# Changing a nanobody against a Schumannella cupin

The surface this nanobody covered centred on a strand near the target's N-terminus, flanked by a short helix, a second strand and several loops, with both hydrophobic and charged side chains on offer. The target was a quercetin dioxygenase-like cupin family protein from Schumannella, possibly just one domain of it. All structures and binding effects described here were computed, and none was measured.

Target sequence: MSIFDLIAAAPDPARADLFVTPELILRSRGFEPGGSLRKHVHSHLDEVFIGLLGETTVYAGDAVIRLGVGETHVVPRGIPHEIRNESDAPSRLAIVKSPGDDDDTEWL

Starting nanobody: EVQLVESGGGLVQPGGSLRLSCAASGRTSSIVVMAWFRQAPGQEREFVAGIIWSGSTTLYADSVRGRFTNSRDNSKNTLYLQMNSLRAEDTAVYYCAAGLYFSIVLVRYEGGYDYWGQGTLVTVSS

Predicted structure:
Amino acid sequence: MSIFDLIAAAPDPARADLFVTPELILRSRGFEPGGSLRKHVHSHLDEVFIGLLGETTVYAGDAVIRLGVGETHVVPRGIPHEIRNESDAPSRLAIVKSPGDDDDTEWL
Amino acid sequence: EVQLVESGGGLVQPGGSLRLSCAASGRTSSIVVMAWFRQAPGQEREFVAGIIWSGSTTLYADSVRGRFTNSRDNSKNTLYLQMNSLRAEDTAVYYCAAGLYFSIVLVRYEGGYDYWGQGTLVTVSS
Repeated sequence: MSIFDLIAAAPDPARADLFVTPELILRSRGFEPGGSLRKHVHSHLDEVFIGLLGETTVYAGDAVIRLGVGETHVVPRGIPHEIRNESDAPSRLAIVKSPGDDDDTEWL
Repeated sequence: EVQLVESGGGLVQPGGSLRLSCAASGRTSSIVVMAWFRQAPGQEREFVAGIIWSGSTTLYADSVRGRFTNSRDNSKNTLYLQMNSLRAEDTAVYYCAAGLYFSIVLVRYEGGYDYWGQGTLVTVSS
């Protein structure tokens, strides 16, 4: 099964949990044009962002990373980041968090 | 080790309501997903409803969507299944299950779960 088949099976495809353990979360988020995920930071987990569709921009510390399909970036713990779809088409990321602690989020 | 104990089963008329509870004990902090399955006579166990720790996401079998509500109290180790508008087809032994990991491809299958209760009987009959 492709990751897109798994996303379609989720109860909320816009924020789809695909695999969750104490050690790892695999999730996907879709963004409409102009959509965003507010700035936040994780104290104890690292995140990996992988482009699945369109182009999504990740602002991480001082860096600006544009992720097209297959492009990947790691945001280490302690680095504030914000995610935006600044394009005119839908976009999507795969997101890996390690460890798998969804409560480790401080909104800024 | 996790132990699961279901309660709340009984005899109810069609159109009625019933609330099932599943009390978890032991190493409950390692549970990532909990679910209800049911088994009618001569049938395999089938998925009814699940709840995922991450984002408190709930999943339902199509046959119960809109009639059953799965919920969990964050301060308790108890899973609830509120069953409304019950039908004769809902007659089954209901099992609580808990898993140490969640997988979207396995959530609806017995193999996706590590611990099981002994079951509670729900009979929907006139």

Numbering runs sequentially along each chain, without an antibody numbering scheme. The starting design reached the target through its three binding loops, CDR1, CDR2 and CDR3. Every change was made in the nanobody, and each variant was compared with the best design so far, called the current lead.

## I104N

I104, in CDR3, rested against target L6, A9, A10 and L18, and its backbone hydrogen-bonded to that of L18. With I104N, predicted binding deteriorated sharply, and no reliable pose emerged. Asparagine is similar in size but polar, and this hydrophobic patch probably offered its amide few partners to replace water.

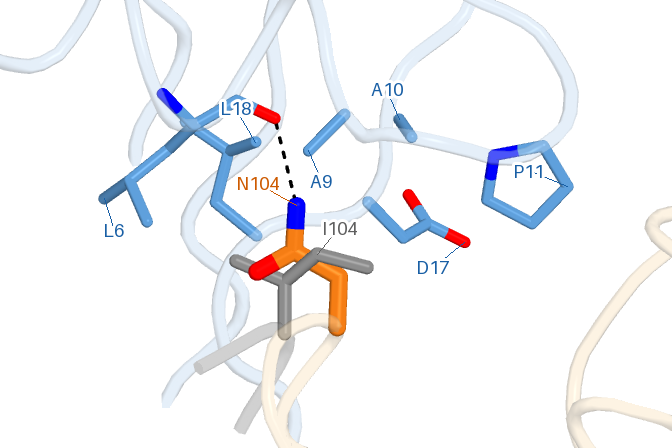
I104N beside target L6, A9, A10 and L18, with the old side chain gray, the new one orange and target residues blue. Throughout, dashed lines are the polar contacts of just the one model drawn; a bond that most other predictions lack is treated as absent in the text.

## G55N

G55, in CDR2, only grazed target R15 and D102. Changing it to asparagine made little difference to predicted binding. N55 formed a hydrogen bond to target D17, but an exposed hydrogen bond often does little more than replace one to water. The change was not kept.

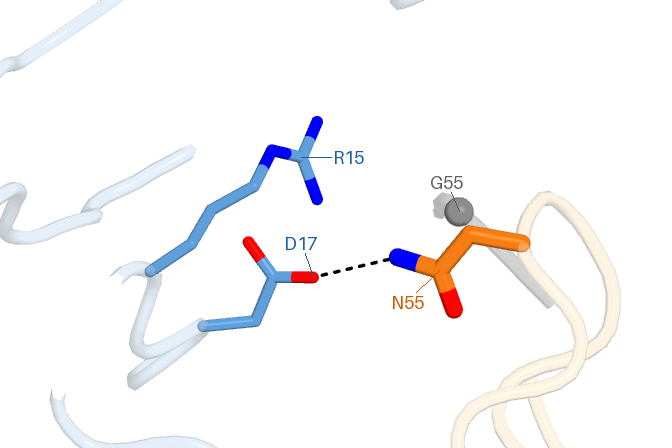
G55N with target R15 and D17.

## S56F + Y101F

S56, in CDR2, had no consistent target contact, while Y101, in CDR3, lay against target T21. When both became phenylalanine, predicted binding improved, and this variant became the current lead. F56 settled against target R15 and D102, whereas F101 only brushed F19, V20 and T21. The added surface at position 56 was a plausible source of the gain, but neither change was tested alone.

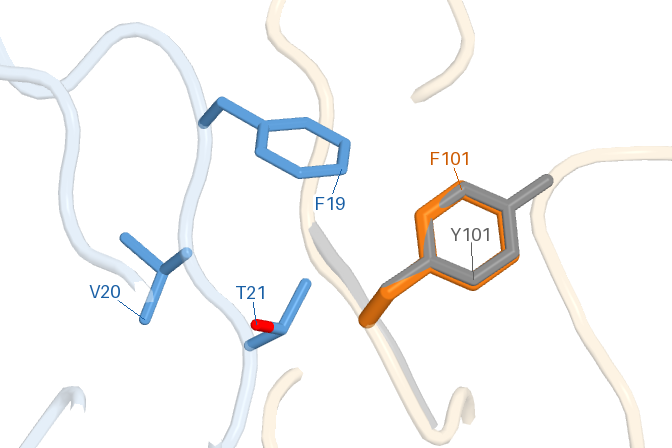
Y101F with target F19, V20 and T21.

## T58E + F102L

T58, in CDR2, skimmed target P11. F102, in CDR3, covered target D17, L18, F19 and V20 and shared a backbone hydrogen bond with V20. The T58E + F102L variant was expected to bind far more weakly than the current lead, and it had no dependable pose. Leucine may have failed to replace the broad, flat ring, although the new negative charge at 58 could also have contributed.

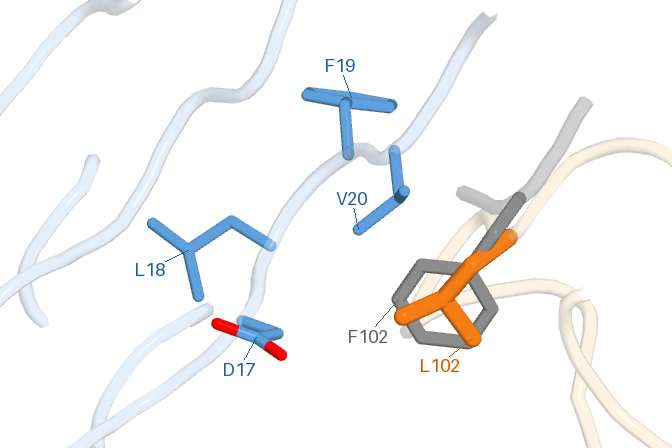
F102L with target D17, L18, F19 and V20.

## L100Q

L100, in CDR3, made only glancing contact with target P22. Predicted affinity for L100Q stayed about the same. Q100 lightly touched target T21 and P22, and the nanobody's F101 now leaned on T21. Position 100 seemed too peripheral for polarity to matter much, and leucine was retained.

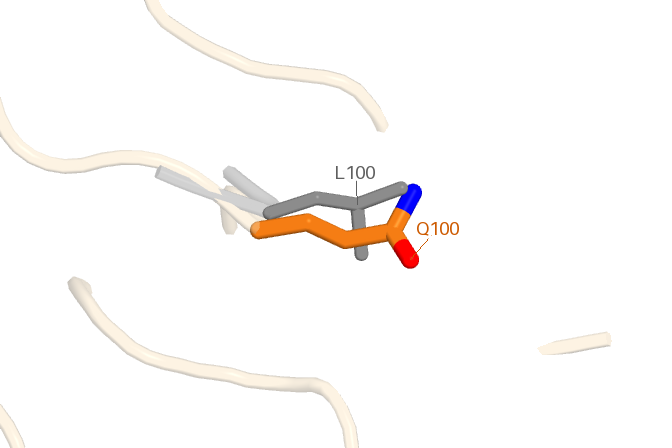
L100Q, with no target residue close enough to be drawn.

## L100F + F102S

This pair replaced L100, at the fringe near target P22, and F102, which lay along target D17 to V20. Predicted binding under L100F + F102S was severely impaired, with no trustworthy pose. Serine removed almost all of a well-packed side chain, the likelier cause, though the extra bulk at 100 was not tested separately.

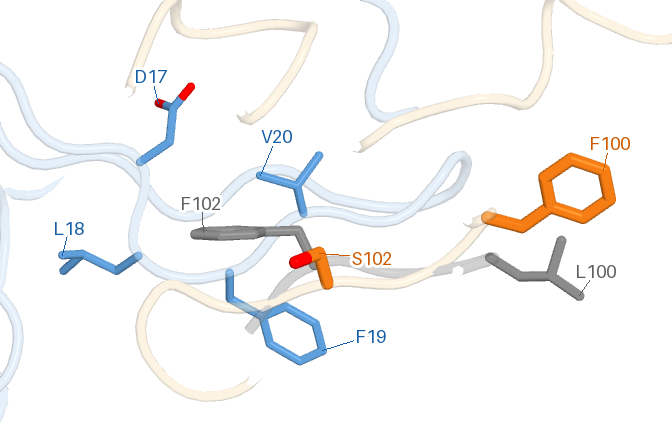
F102S and L100F with target D17, L18, F19 and V20.

## V105L

V105, in CDR3, sat against target M1. With leucine there, modelled binding remained essentially unchanged. The longer side chain reached target L6 as well as M1, but the extra contact brought no evident benefit, and valine stayed.

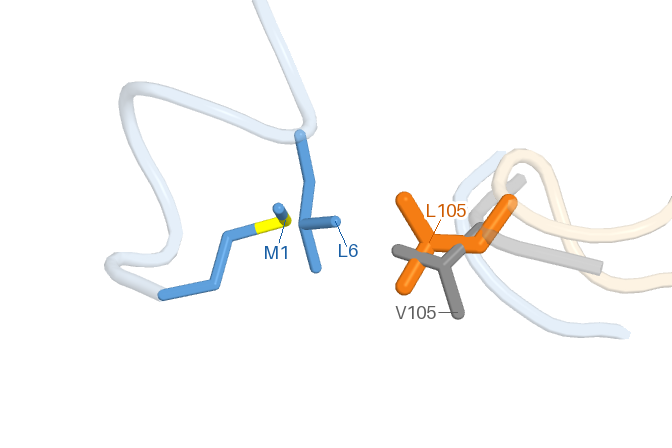
V105L with target M1 and L6.

## T58R

T58 had only a slight contact with target P11. Replacing it with arginine helped predicted binding, and T58R joined the current lead. R58 still did no more than graze P11, while V32, in CDR1, gained contact with target P22. A positive charge might suit this acidic target, or the pose might have shifted subtly, but the local contacts did not explain the gain.

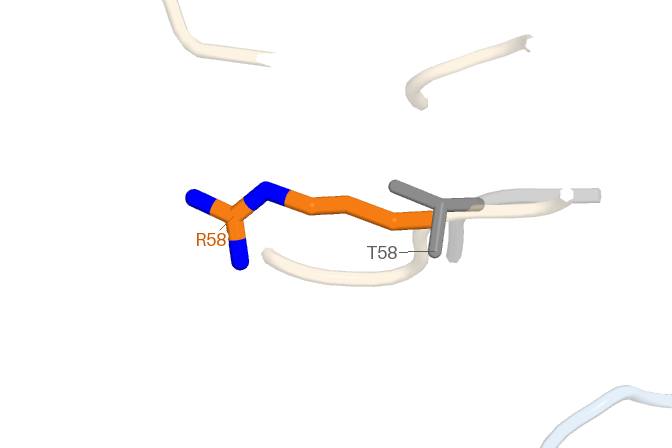
T58R, with no target residue near enough to be shown.

## F56E + F101W

In the current lead's model, F56 no longer held a persistent target contact, and F101 brushed target F19, V20 and T21. When F56E + F101W was introduced, predicted binding declined steeply. E56 found no lasting partner, and W101 lay against T21. Glutamate may have been repelled by target D17 and D102, or tryptophan may have been too bulky; the contacts did not settle it.

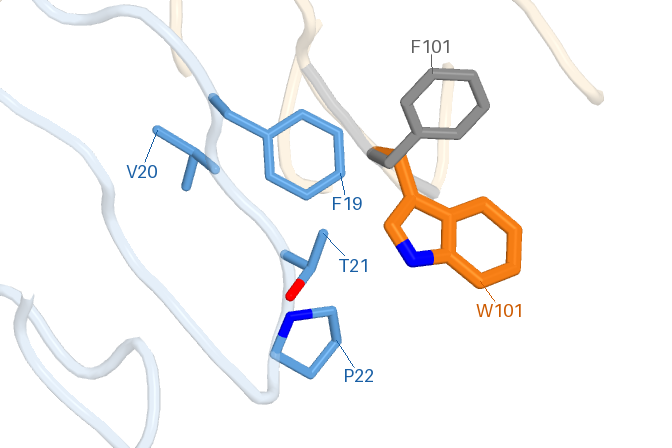
F101W with target F19, V20, T21 and P22.

## R58Y + F102V

R58 sat at the edge of target P11, and F102 spanned target D17 to V20. The R58Y + F102V variant was expected to bind much more weakly, and it could not be placed with confidence. Valine is hydrophobic but probably too short to stand in for the ring. The pair also removed a helpful arginine, so the loss could not be assigned to one change.

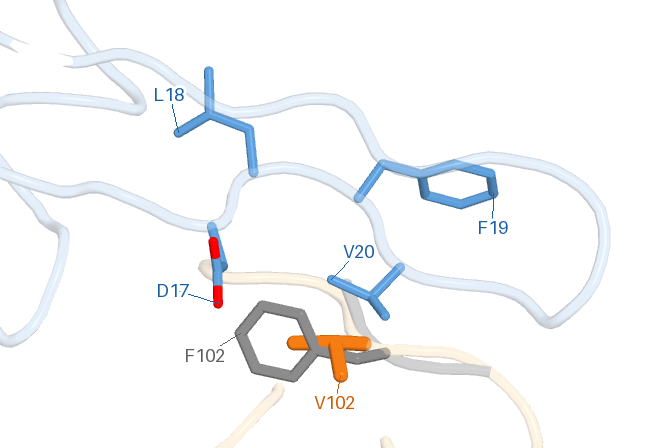
F102V with target D17, L18, F19 and V20.

## I52T + F101I

I52, in CDR2, pressed against target D17, while F101 loosely touched target F19, V20 and T21. Predicted affinity for I52T + F101I went up, and both changes entered the current lead.

T52 kept the contact with D17 and added a hydrogen bond, and I101 fitted against F19 and T21. Elsewhere, the nanobody's V32 gained contact with target T21, S54 packed against and hydrogen-bonded to target D102, and T57 left target P11. A hydroxyl suits a carboxylate better than a hydrocarbon does, and isoleucine may have nestled in more closely than the ring, so either change could have helped.

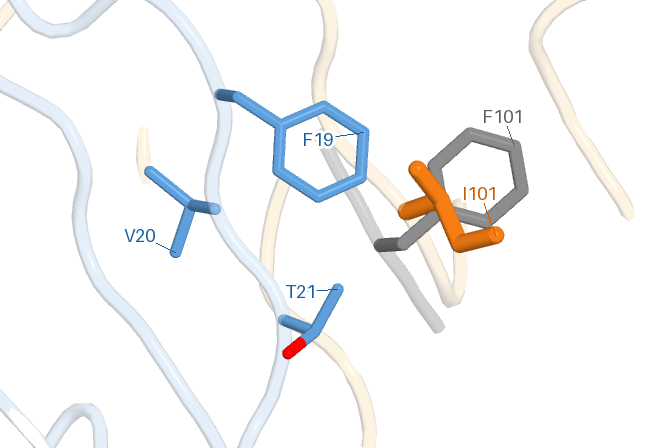
F101I with target F19, V20 and T21.

## F102K

F102 still lay across target D17 to V20, with its backbone bonded to V20. Predicted binding under F102K was badly impaired, and no convincing pose remained. This single change showed that position 102 mattered in its own right. Even with target D17 nearby, a flexible, charged lysine apparently could not replace the ring's packing.

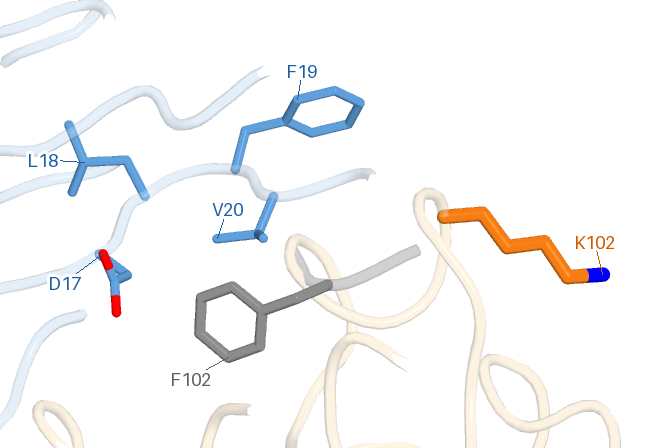
F102K laid onto the earlier design's pose, with target D17, L18, F19 and V20.

## S54R + I104V

S54, in CDR2, hydrogen-bonded to target D102, and I104 filled the patch formed by target L6, A9, A10 and L18. With S54R + I104V, predicted binding deteriorated.

R54 formed salt bridges with target D101 and D103, and V104 kept the same partners as isoleucine. CDR2 rearranged: F56 lost its packing on target D17 and moved its backbone hydrogen bond from R15 to D17, while T57 gained contact with P11 and a backbone hydrogen bond to D17. That shift, or looser filling by valine, may have outweighed the salt bridges.

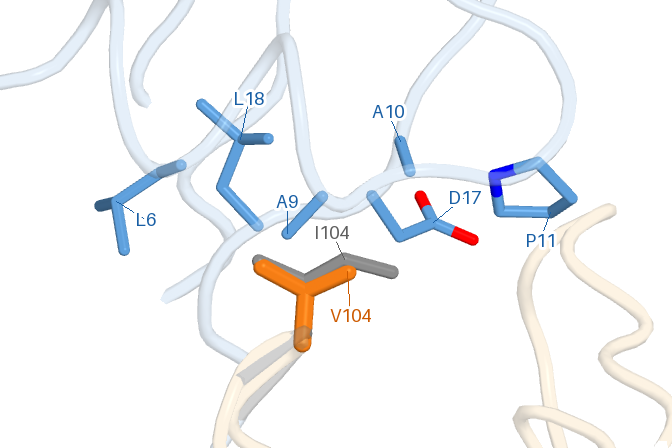
I104V with target L6, A9, A10 and L18.

## T57H + I104V

T57, in CDR2, lay against target D17 and hydrogen-bonded to its side chain and backbone, while I104 occupied the patch by target L6 and L18. Changing both hurt predicted binding greatly and left no credible pose. Because V104 had been compatible with a pose in the previous variant, histidine was the stronger suspect: its ring probably could not reproduce threonine's close bonding.

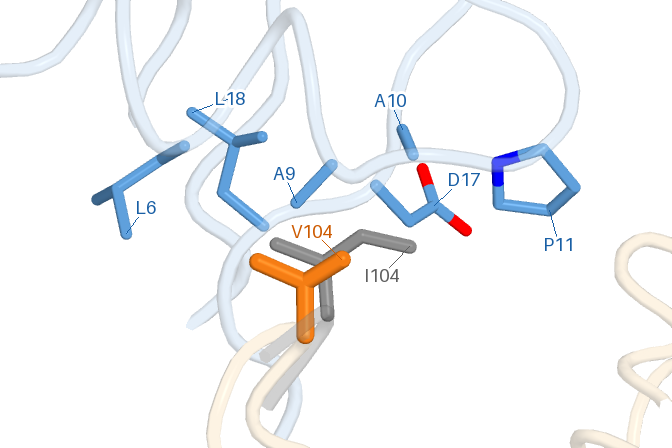
I104V next to target L6, A9, A10 and L18.

## F56Y + F102H

By now F56 lay against target R15, A16, D17, R27 and R29, with a backbone hydrogen bond to R15. F102 covered target D17 to V20. When F56Y + F102H was introduced, predicted binding fell a long way.

Y56 lost R29 and the bond to R15. H102 kept the backbone bond to V20 and added a hydrogen bond to the backbone of D17, but lost L18. The nanobody's S54 gained a bond to D17, while T57 lost its packing and side-chain bond there. Both rings had become more polar, and the new hydrogen bonds apparently did not repay the lost contacts.

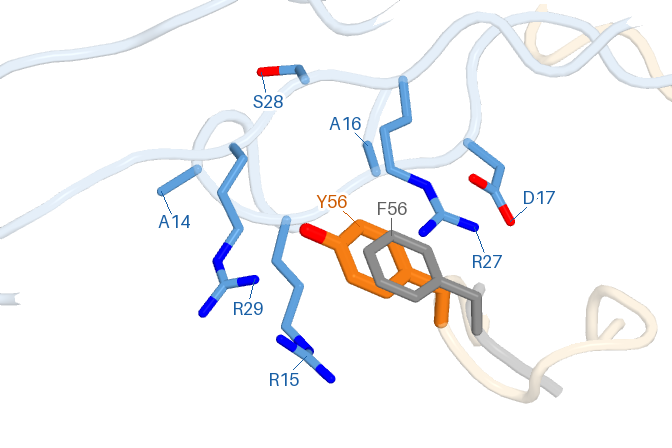
F56Y with target R15, A16, D17, R27 and R29.

## S30Y + S54G

S30, in CDR1, just reached target P22, and S54 was hydrogen-bonded to target D102. The S30Y + S54G variant was expected to bind about as tightly as the current lead. Y30 rested on P22, while G54 lost the bond and only skimmed D102. The effects may have cancelled, or both may have been small. Neither change was kept.

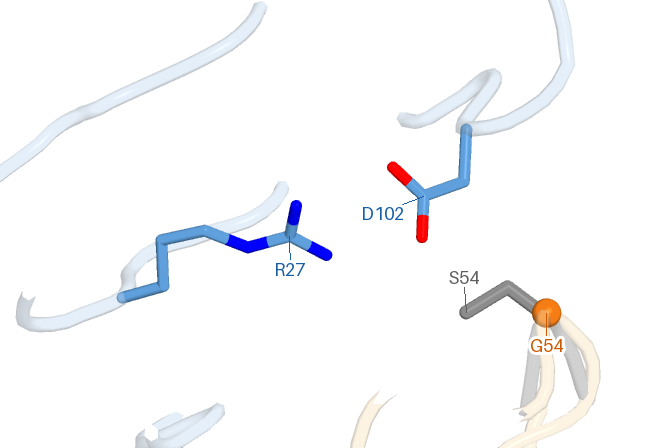
S54G with target R27 and D102.

## V32F + R58S

V32 fitted against target V20, T21 and P22, and R58 grazed target P11. Predicted affinity for V32F + R58S dropped heavily, with no reliable pose. Phenylalanine may have overcrowded a site suited to valine, although losing the arginine could have added to the damage.

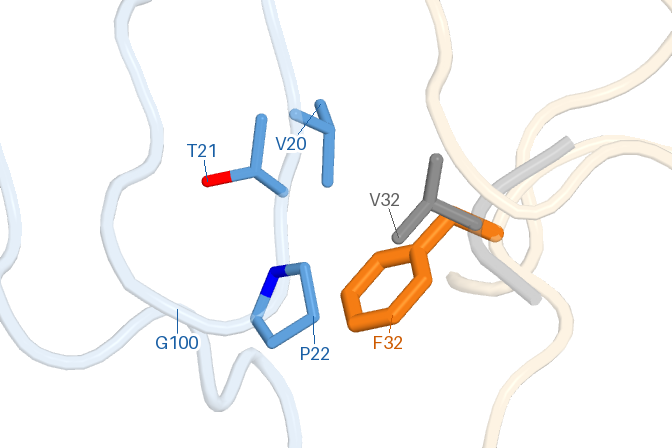
V32F with target V20, T21, P22 and G100.

## The final design

The best design overall carried I52T + S56F + T58R + Y101I. It was predicted to bind far better than the start, with moderate confidence in the modelled interface.

Final nanobody: EVQLVESGGGLVQPGGSLRLSCAASGRTSSIVVMAWFRQAPGQEREFVAGITWSGFTRLYADSVRGRFTNSRDNSKNTLYLQMNSLRAEDTAVYYCAAGLIFSIVLVRYEGGYDYWGQGTLVTVSS

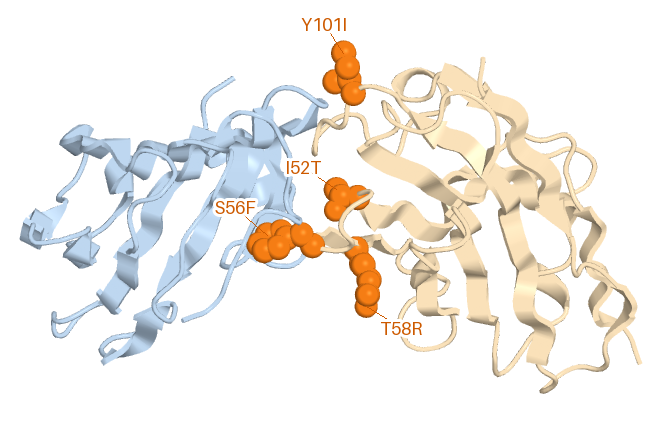
The whole final complex, with the target pale blue, the nanobody pale orange and side chains that differ from the start as orange spheres.

## What this target wants from a binder

The predictions favored a hydrophobic CDR3 running along the target's strand, with backbone hydrogen bonds from F102 to target V20 and from I104 to target L18. Every variant that replaced F102 fared far worse, though only lysine was tested alone. Position 104 favored isoleucine against target L6, A9, A10 and L18. Compact, branched side chains at 32 and 101 appeared to suit target F19 to P22.

In CDR2, the favored design placed the small hydroxyl side chains of T52 and T57 at target D17, and F56 across target R15 to D17, R27 and R29. Support for these came from paired changes. Arginine at 58 helped on its own, for reasons the contacts left unclear. Positions 55, 100 and 105 tolerated the single changes tried, as did 30 and 54 when changed together.

The predictions argued against polar side chains at 102 and 104 and, less certainly, against extra bulk at 32 or 57 and negative charge at 56. They also gave no reason to trade existing close packing for a new hydrogen bond or salt bridge.